Editing a minibinder against a Tetranychus urticae cystatin domain-containing protein

The target was a cystatin domain-containing protein from Tetranychus urticae.

Target sequence: MQFFMLTVCLFGTVFAKSPSTEWTPLPVDDPTVIKLAKQAVADVNSQEKFTYNKLIVITEAKSVVDDGVTYMLKMIIQKTYCPLSKPYHDDCEINQGLPGSTCIVDAHKPVGSEEIKIGRLQCDEIPQPPS

Starting binder sequence: NKIEKLKKILKEFSSKYKYILWYFLYILERISEKDEEASESDVNKIARILILLAEVFNDPELKEKIEEILSQ

Structure prediction before any mutation:
């Protein structure tokens, strides 16, 4: 009797906690979110011609369970003065005379994998201020 | 009014951080035009993002001014 009720409560709780495809917000300081953002910035930099971009801020992070975990990030990056001819370093000075970019990252971490695979990475330049 | 104080701070620092603070200023203008209740929650969220940005820029004056907004 008592044994059966405890089992039902545990299963019922799991069931109620996981409706089909609901996105869950993540803290922007979550280690996995930061790792994904840095991986995305490295991918952006692999396409650059002159100077590195630096991660400025992650503005939104969320995940959903979908045969593993699917992530969505929104972040801001900005170009630095550091030339691509030299290795990147975290103390690169931000070039405030250039616009930043807003980026959307979609990624997936398969069940049982430590690696996150970026599917979509789209960055758009921040428009110039008026006048 | 919290949103107007934040806009004033962003205008003050916009010559130093030319594009990125103007971007947030445009976001705040749109919030001001749409919905007052949702705008306070969104304003607090934007202020927290700007604090993180001020840390990346190593600008304690900007950070401190924005933190003052959140304490009200």
């Amino acid at each position: 009797m008592q044994f059966f009720m405890l089992t039902v409560c545990l299963f019922g709780t799991v069931f109620a906690k996981s409706p089909s495809t609901e996105w869950t917000p993540l803290p922007v300081d979550d280690p996995t979110v930061i790792k994904l953002a840095k991986q995305a910035v490295a991918d952006v930099n692999s396409q650059e011609k002159f100077t590195y971009n630096k991660l400025i801020v992650i503005t939104e992070a969320k995940s959903v369970v979908d045969d593993g975990v699917t992530y969505m990030l929104k972040m801001i990056i900005q170009k630095t003065y550091c030339p691509l001819s030299k290795p990147y370093h975290d103390d690169c000075e931000i070039n405030q005379g250039l616009p930043g970019s807003t980026c959307i990252v979609d990624a997936h971490k398969p069940v049982g994998s430590e690696e996150i695979k970026i599917g979509r990475l789209q960055c758009d330049e921040i428009p110039q201020p008026p006048s | 009014n919290k949103i107007e104080k934040l806009k004033k701070i962003l205008k003050e620092f916009s010559s130093k951080y030319k594009y990125i603070l103007w971007y947030f200023l445009y976001i705040l203008e749109r919030i001001s035009e749409k919905d007052e209740e949702a705008s306070e929650s969104d304003v607090n969220k934007i202020a927290r993002i700007l604090i993180l940005l001020a840390e990346v820029f190593n600008d304690p004056e900007l950070k401190e001014k924005i933190e003052e907004i959140l304490s009200q």

Every structure and binding outcome described here came from computational prediction, and none was measured.

1. The first variant gave the binder tyrosine in place of Lys16, histidine in place of Tyr19 and methionine in place of Tyr23. Lys16, in helix 1, had grazed target Gln96. In helix 2, Tyr19 had rested against target Leu98, Pro99, Gln128 and Pro129, and Tyr23 against target Ile76, Thr102 and Ile126. Predicted binding was greatly reduced, so the starting design remained the template for further edits. The variant could not be placed reliably on the target, possibly because both tyrosine rings were lost, though no edit was tested separately.

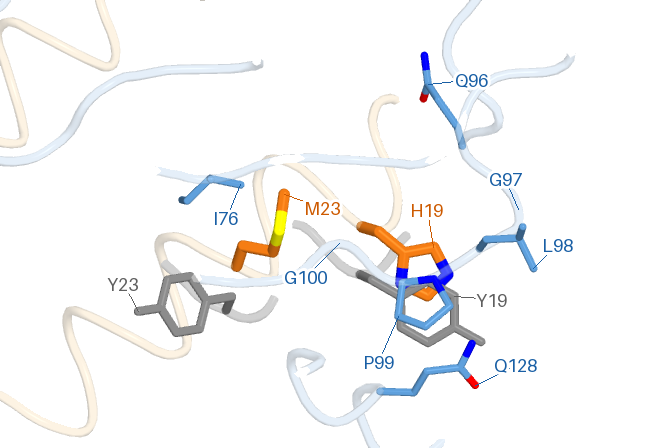
Histidine in place of Tyr19 and methionine in place of Tyr23, with old side chains gray, new ones orange, and target residues including Ile76, Leu98 and Pro99 blue. Throughout, dashed lines are the polar contacts of just the one model drawn; the text goes by what most predictions agree on, which may be fewer bonds.

2. Phenylalanine in place of Tyr23 came with proline in place of Tyr26 and valine in place of Leu52. Tyr23 had contacted target Ile76, Thr102 and Ile126, Tyr26 in helix 2 had no consistent partner, and Leu52 in helix 3 had brushed target Val28 and Val57. The modelled interface deteriorated sharply, leaving no dependable binding arrangement. Proline within a helix removes a backbone hydrogen bond, which made it a plausible but unconfirmed cause.

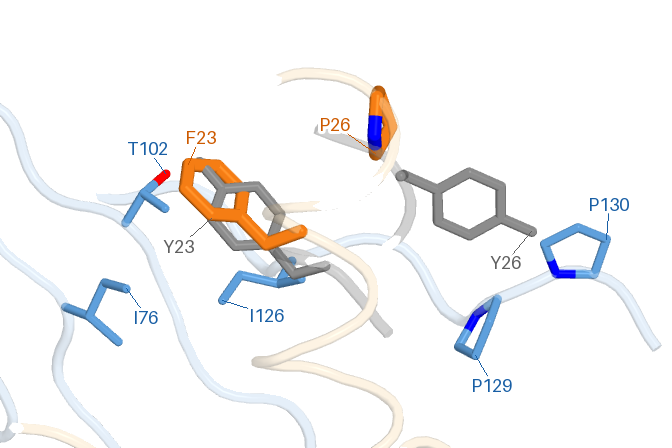
Phenylalanine in place of Tyr23 and proline in place of Tyr26, shown with target Ile76, Thr102 and Ile126.

3. Helix 3 received phenylalanine in place of Ile49, methionine in place of Val56 and leucine in place of Phe57. Ile49 had lain against Val57 and Thr59 on a target strand. Binder Val56 and Phe57 had shared target Ile56, with Phe57 also reaching target Ile94. This variant was predicted to bind far worse, and its position was uncertain. All the replacements were hydrophobic, suggesting that this surface also required the appropriate shape.

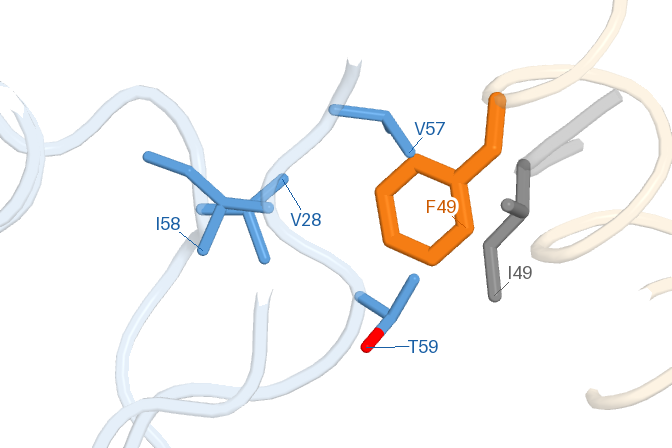
Phenylalanine in place of Ile49, near target Val28, Val57, Ile58 and Thr59.

4. The only edit here was proline in place of Lys18, at the start of helix 2, where the lysine had lightly touched target Pro129. The modelled interaction got stronger, and this variant became the template. Pro18 made just glancing contact with target Gln96 and Pro129. Proline often suits the first turn of a helix, so it may have steadied the backbone beside binder Tyr19.

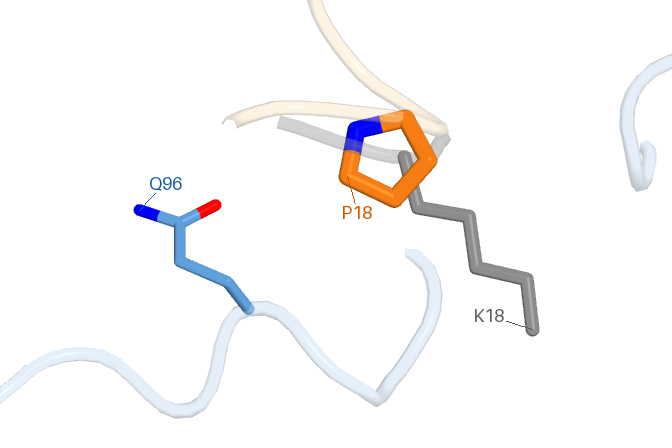
Proline in place of Lys18, beside target Gln96.

5. In the loop after helix 3, the binder took lysine in place of Asn58, which had made no lasting contact with the target. Predicted binding was improved, and the edit was carried forward alongside Pro18. Lys58 formed a salt bridge with Asp91 in a target loop. Its length and positive charge probably let it use an acidic partner that the short, neutral asparagine had left unengaged.

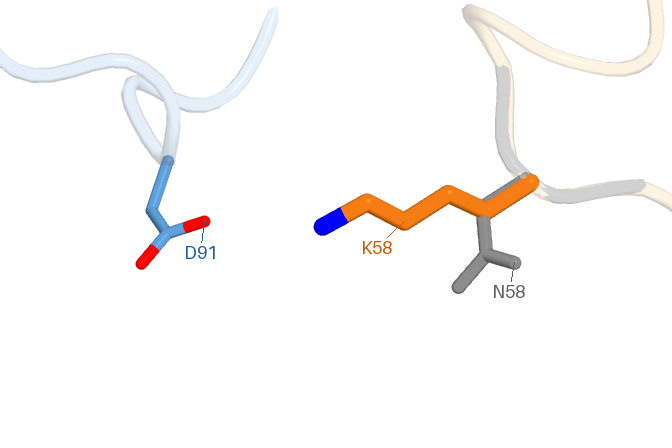
Lysine in place of Asn58, with target Asp91.

6. This variant had phenylalanine in place of Leu52, the helix 3 residue that had skimmed target Val28 and Val57. The modelled interaction got much weaker, and the template kept its leucine. No trustworthy complex emerged to show new contacts. The rigid ring may have been too bulky, since a light contact does not necessarily mean there is a cavity to fill.

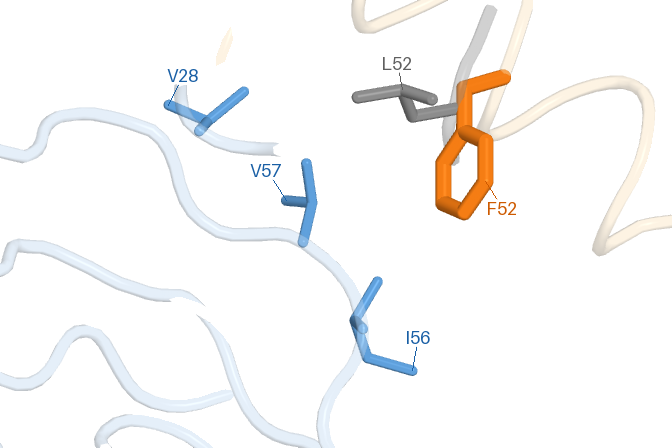
Phenylalanine in place of Leu52, near target Val28, Ile56 and Val57.

7. Valine in place of Ile46 shortened a helix 3 side chain that had no regular partner on the target. Predicted binding was essentially unchanged, and the edit was not retained. Valine did not engage the target either, so removing a methylene group there presumably mattered little to the interface.

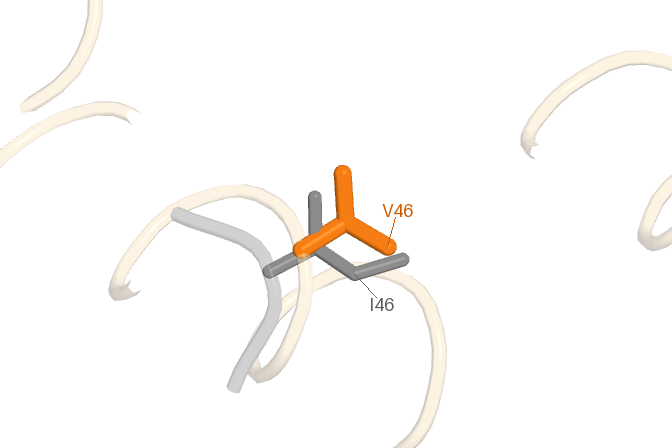
Valine in place of Ile46, with no target residue close enough to be drawn.

8. Helix 2 was given arginine in place of Pro18, phenylalanine in place of Tyr19 and tyrosine in place of Phe24. Pro18 had grazed target Gln96 and Pro129, Tyr19 had met target Leu98, Pro99, Gln128 and Pro129, and Phe24 had leaned on target Ile76. The combination was predicted to bind much worse and had no well-defined placement. Losing the proline, removing a hydroxyl at position 19 or adding one beside a hydrophobic target residue could each have contributed.

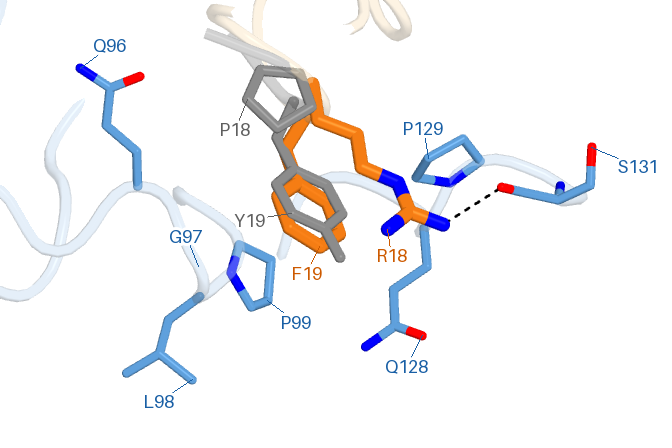
Phenylalanine in place of Tyr19 and arginine in place of Pro18, with target Gln96, Leu98, Pro99 and Pro129.

9. Next came threonine in place of Phe57, whose ring in the template had sat against target Ile56, Ile94 and Gln96. The modelled interface deteriorated severely, and the binder could no longer be positioned with confidence. As a lone edit, this pointed directly to position 57. A small, polar side chain probably could not span the target's strand and neighbouring loop as the ring had.

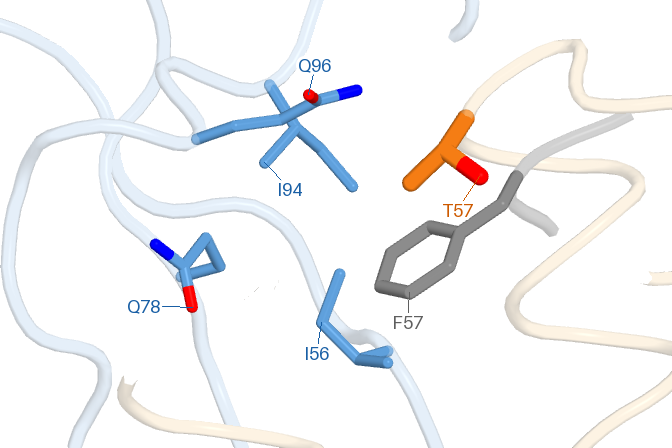
Threonine in place of Phe57, among target Ile56, Gln78, Ile94 and Gln96.

10. Leucine in place of Lys16 was combined with methionine in place of Leu53 and proline in place of Lys58. The old residues had, respectively, brushed target Gln96, pressed against target Ile56 and paired with target Asp91. Predicted binding was reduced by a wide margin. Leu16 still grazed Gln96, Met53 contacted target Ile56 and Val57, and binder Val56 gained target Lys54. However, the salt bridge disappeared, and binder Phe57 lost its packing with target Ile56 and Gln96. Those losses likely outweighed the gains.

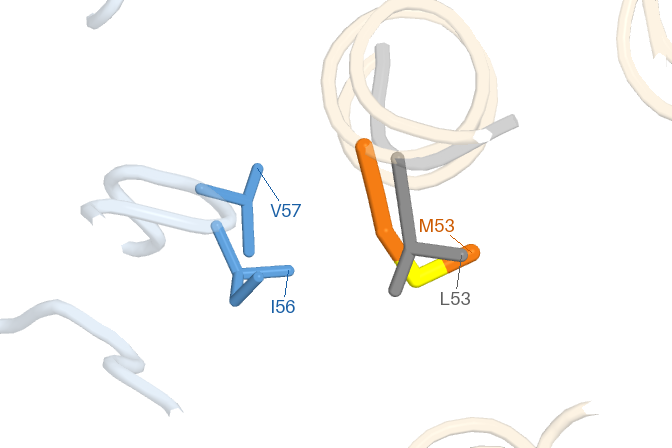
Methionine in place of Leu53, next to target Ile56 and Val57.

11. Valine in place of Tyr19 was tried alone. The tyrosine had lain against target loop residues Leu98, Pro99, Gln128 and Pro129. The modelled interaction became far weaker. Val19 kept Pro99 and picked up target Ile126 but lost the other partners, while binder Ile20 lost a contact with target Ile56. The short, branched side chain apparently could not cover both loops as the broad ring had.

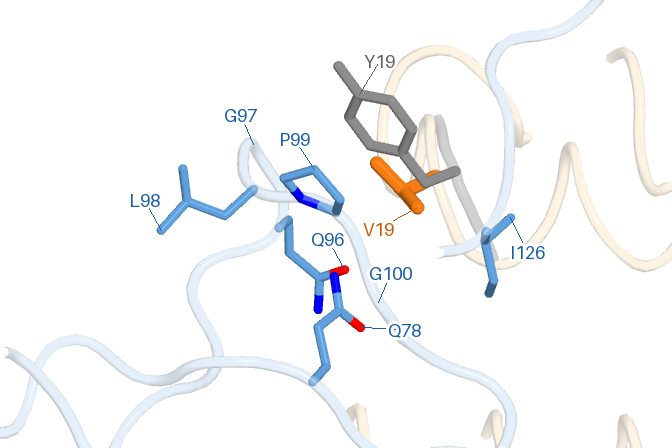
Valine in place of Tyr19, with target Leu98, Pro99, Gly100 and Ile126.

12. This variant carried leucine in place of Ile20, valine in place of Tyr23 and methionine in place of Val56. Ile20 had touched target Ile56 and Ile76, Tyr23 had covered target Ile76, Thr102 and Ile126, and Val56 had met target Ile56. It was predicted to bind far worse, with no reliable orientation. Shrinking Tyr23 was a reasonable suspect, as in variant 1, but the accompanying edits again prevented a firm assignment.

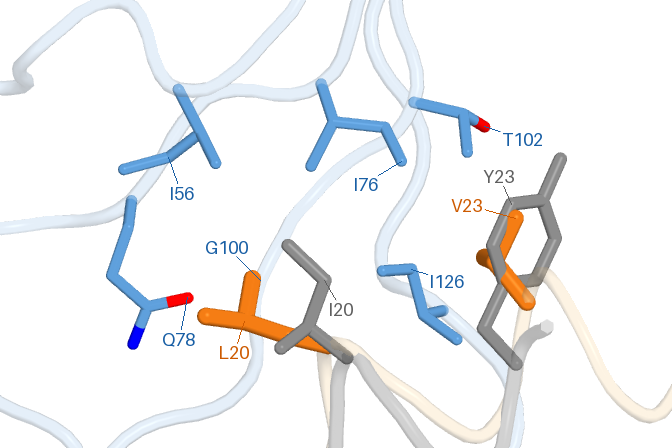
Valine in place of Tyr23 and leucine in place of Ile20, near target Ile56, Ile76, Thr102 and Ile126.

13. Phenylalanine in place of Ile49 returned on its own, at the helix 3 position facing target Val57 and Thr59. Predicted binding was heavily reduced, and the model settled on no convincing complex. This edit could therefore have been enough to explain variant 3, although that did not clear its companions. The strand surface probably accommodated a compact, branched side chain more easily than an aromatic ring.

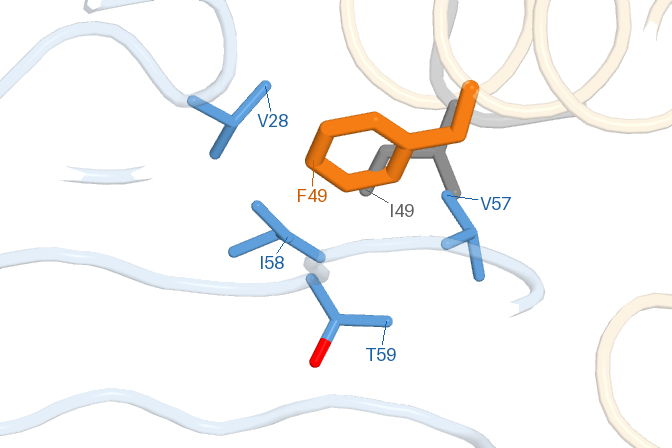
Phenylalanine in place of Ile49, facing target Val28, Val57, Ile58 and Thr59.

14. The binder received methionine in place of Leu21 in helix 2, plus alanine in place of Leu53 and lysine in place of Glu55 in helix 3. Only Leu53 had steadily touched the target, at Ile56. The modelled interface improved, and all three edits entered the template. Ala53 lightly touched target Ile56 and Val57, while Met21 and Lys55 had no persistent partners. Binder Tyr19 gained target Ile126 and Pro127, binder Ile20 traded target Ile56 and Ile76 for Gln78, and binder Phe57 lost target Gln96. The smaller alanine may have let the helices settle differently, but the benefit could not be assigned to one edit.

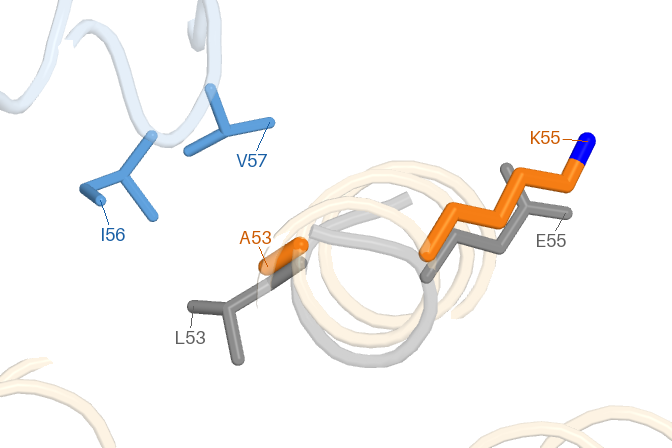
Alanine in place of Leu53 and lysine in place of Glu55, with target Ile56 and Val57.

15. Alanine in place of Val56 trimmed a helix 3 residue that had rested on target Ile56. The variant was predicted to bind about as well as the template, which kept its valine. Ala56 maintained the same contact, suggesting that a methyl group was enough at this position.

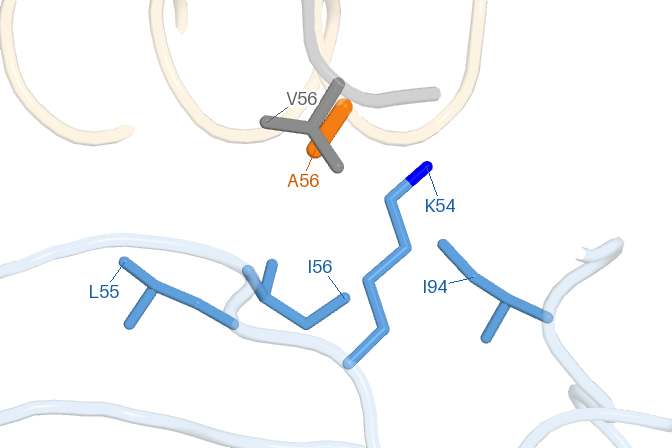
Alanine in place of Val56, near target Lys54, Leu55, Ile56 and Ile94.

16. Leucine in place of Tyr17 accompanied asparagine in place of Tyr19 and tyrosine in place of Ile20. Tyr17, in the loop before helix 2, had contacted target Gln96. Tyr19 had spanned target Leu98, Pro99 and Ile126 through Pro129, and Ile20 had met target Gln78. The modelled interaction got much weaker, and no dependable placement remained. Losing the Tyr19 ring was a likely contributor, given variant 11, though the other edits may have added to the cost.

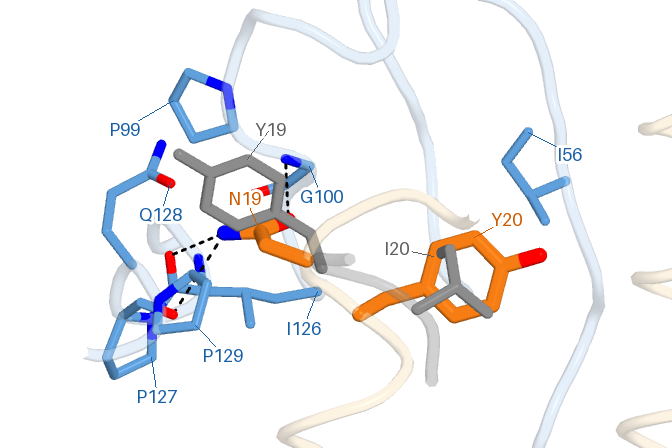
Asparagine in place of Tyr19 and tyrosine in place of Ile20, with target Ile56, Pro99 and Ile126 through Pro129.

The best design was variant 14, which was predicted to bind far better than the starting binder and had a confidently modelled interface. It carried Pro18, Met21, Ala53, Lys55 and Lys58.

Final binder sequence: NKIEKLKKILKEFSSKYPYIMWYFLYILERISEKDEEASESDVNKIARILILAAKVFKDPELKEKIEEILSQ

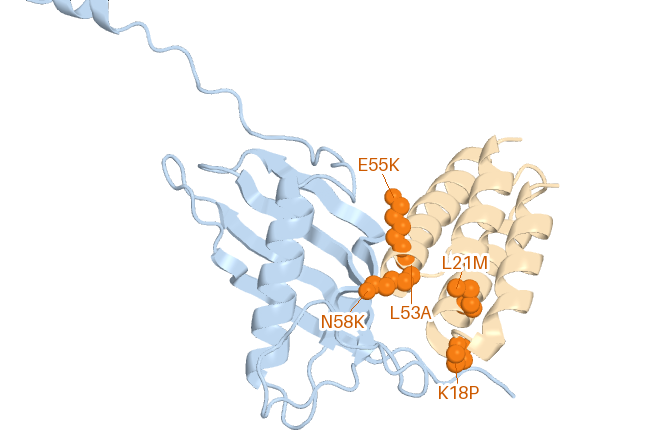
The whole final complex, with the target pale blue, the binder pale orange and side chains that differ from the start as orange spheres.

For this target, the predictions favored an aromatic face on binder helix 2. Tyr19 lay across the target loops around Pro99 and Pro129, Trp22 met target Pro129 and Pro130, and Tyr23 and Phe24 shared target Ile76. Of these, only Tyr19 was tested alone. On helix 3 they favored aliphatic Ile49 and Leu52 against target Val57, a small hydrophobic residue at position 56, and the Phe57 ring against target Ile56 and Ile94.

Around that core, the predictions favored proline at binder position 18 and a positively charged lysine at 58 to pair with target Asp91, while Met21, Ala53 and Lys55 were supported only as a set. They argued against phenylalanine at binder positions 49 or 52, and against replacing the rings at 19 or 57 with small side chains.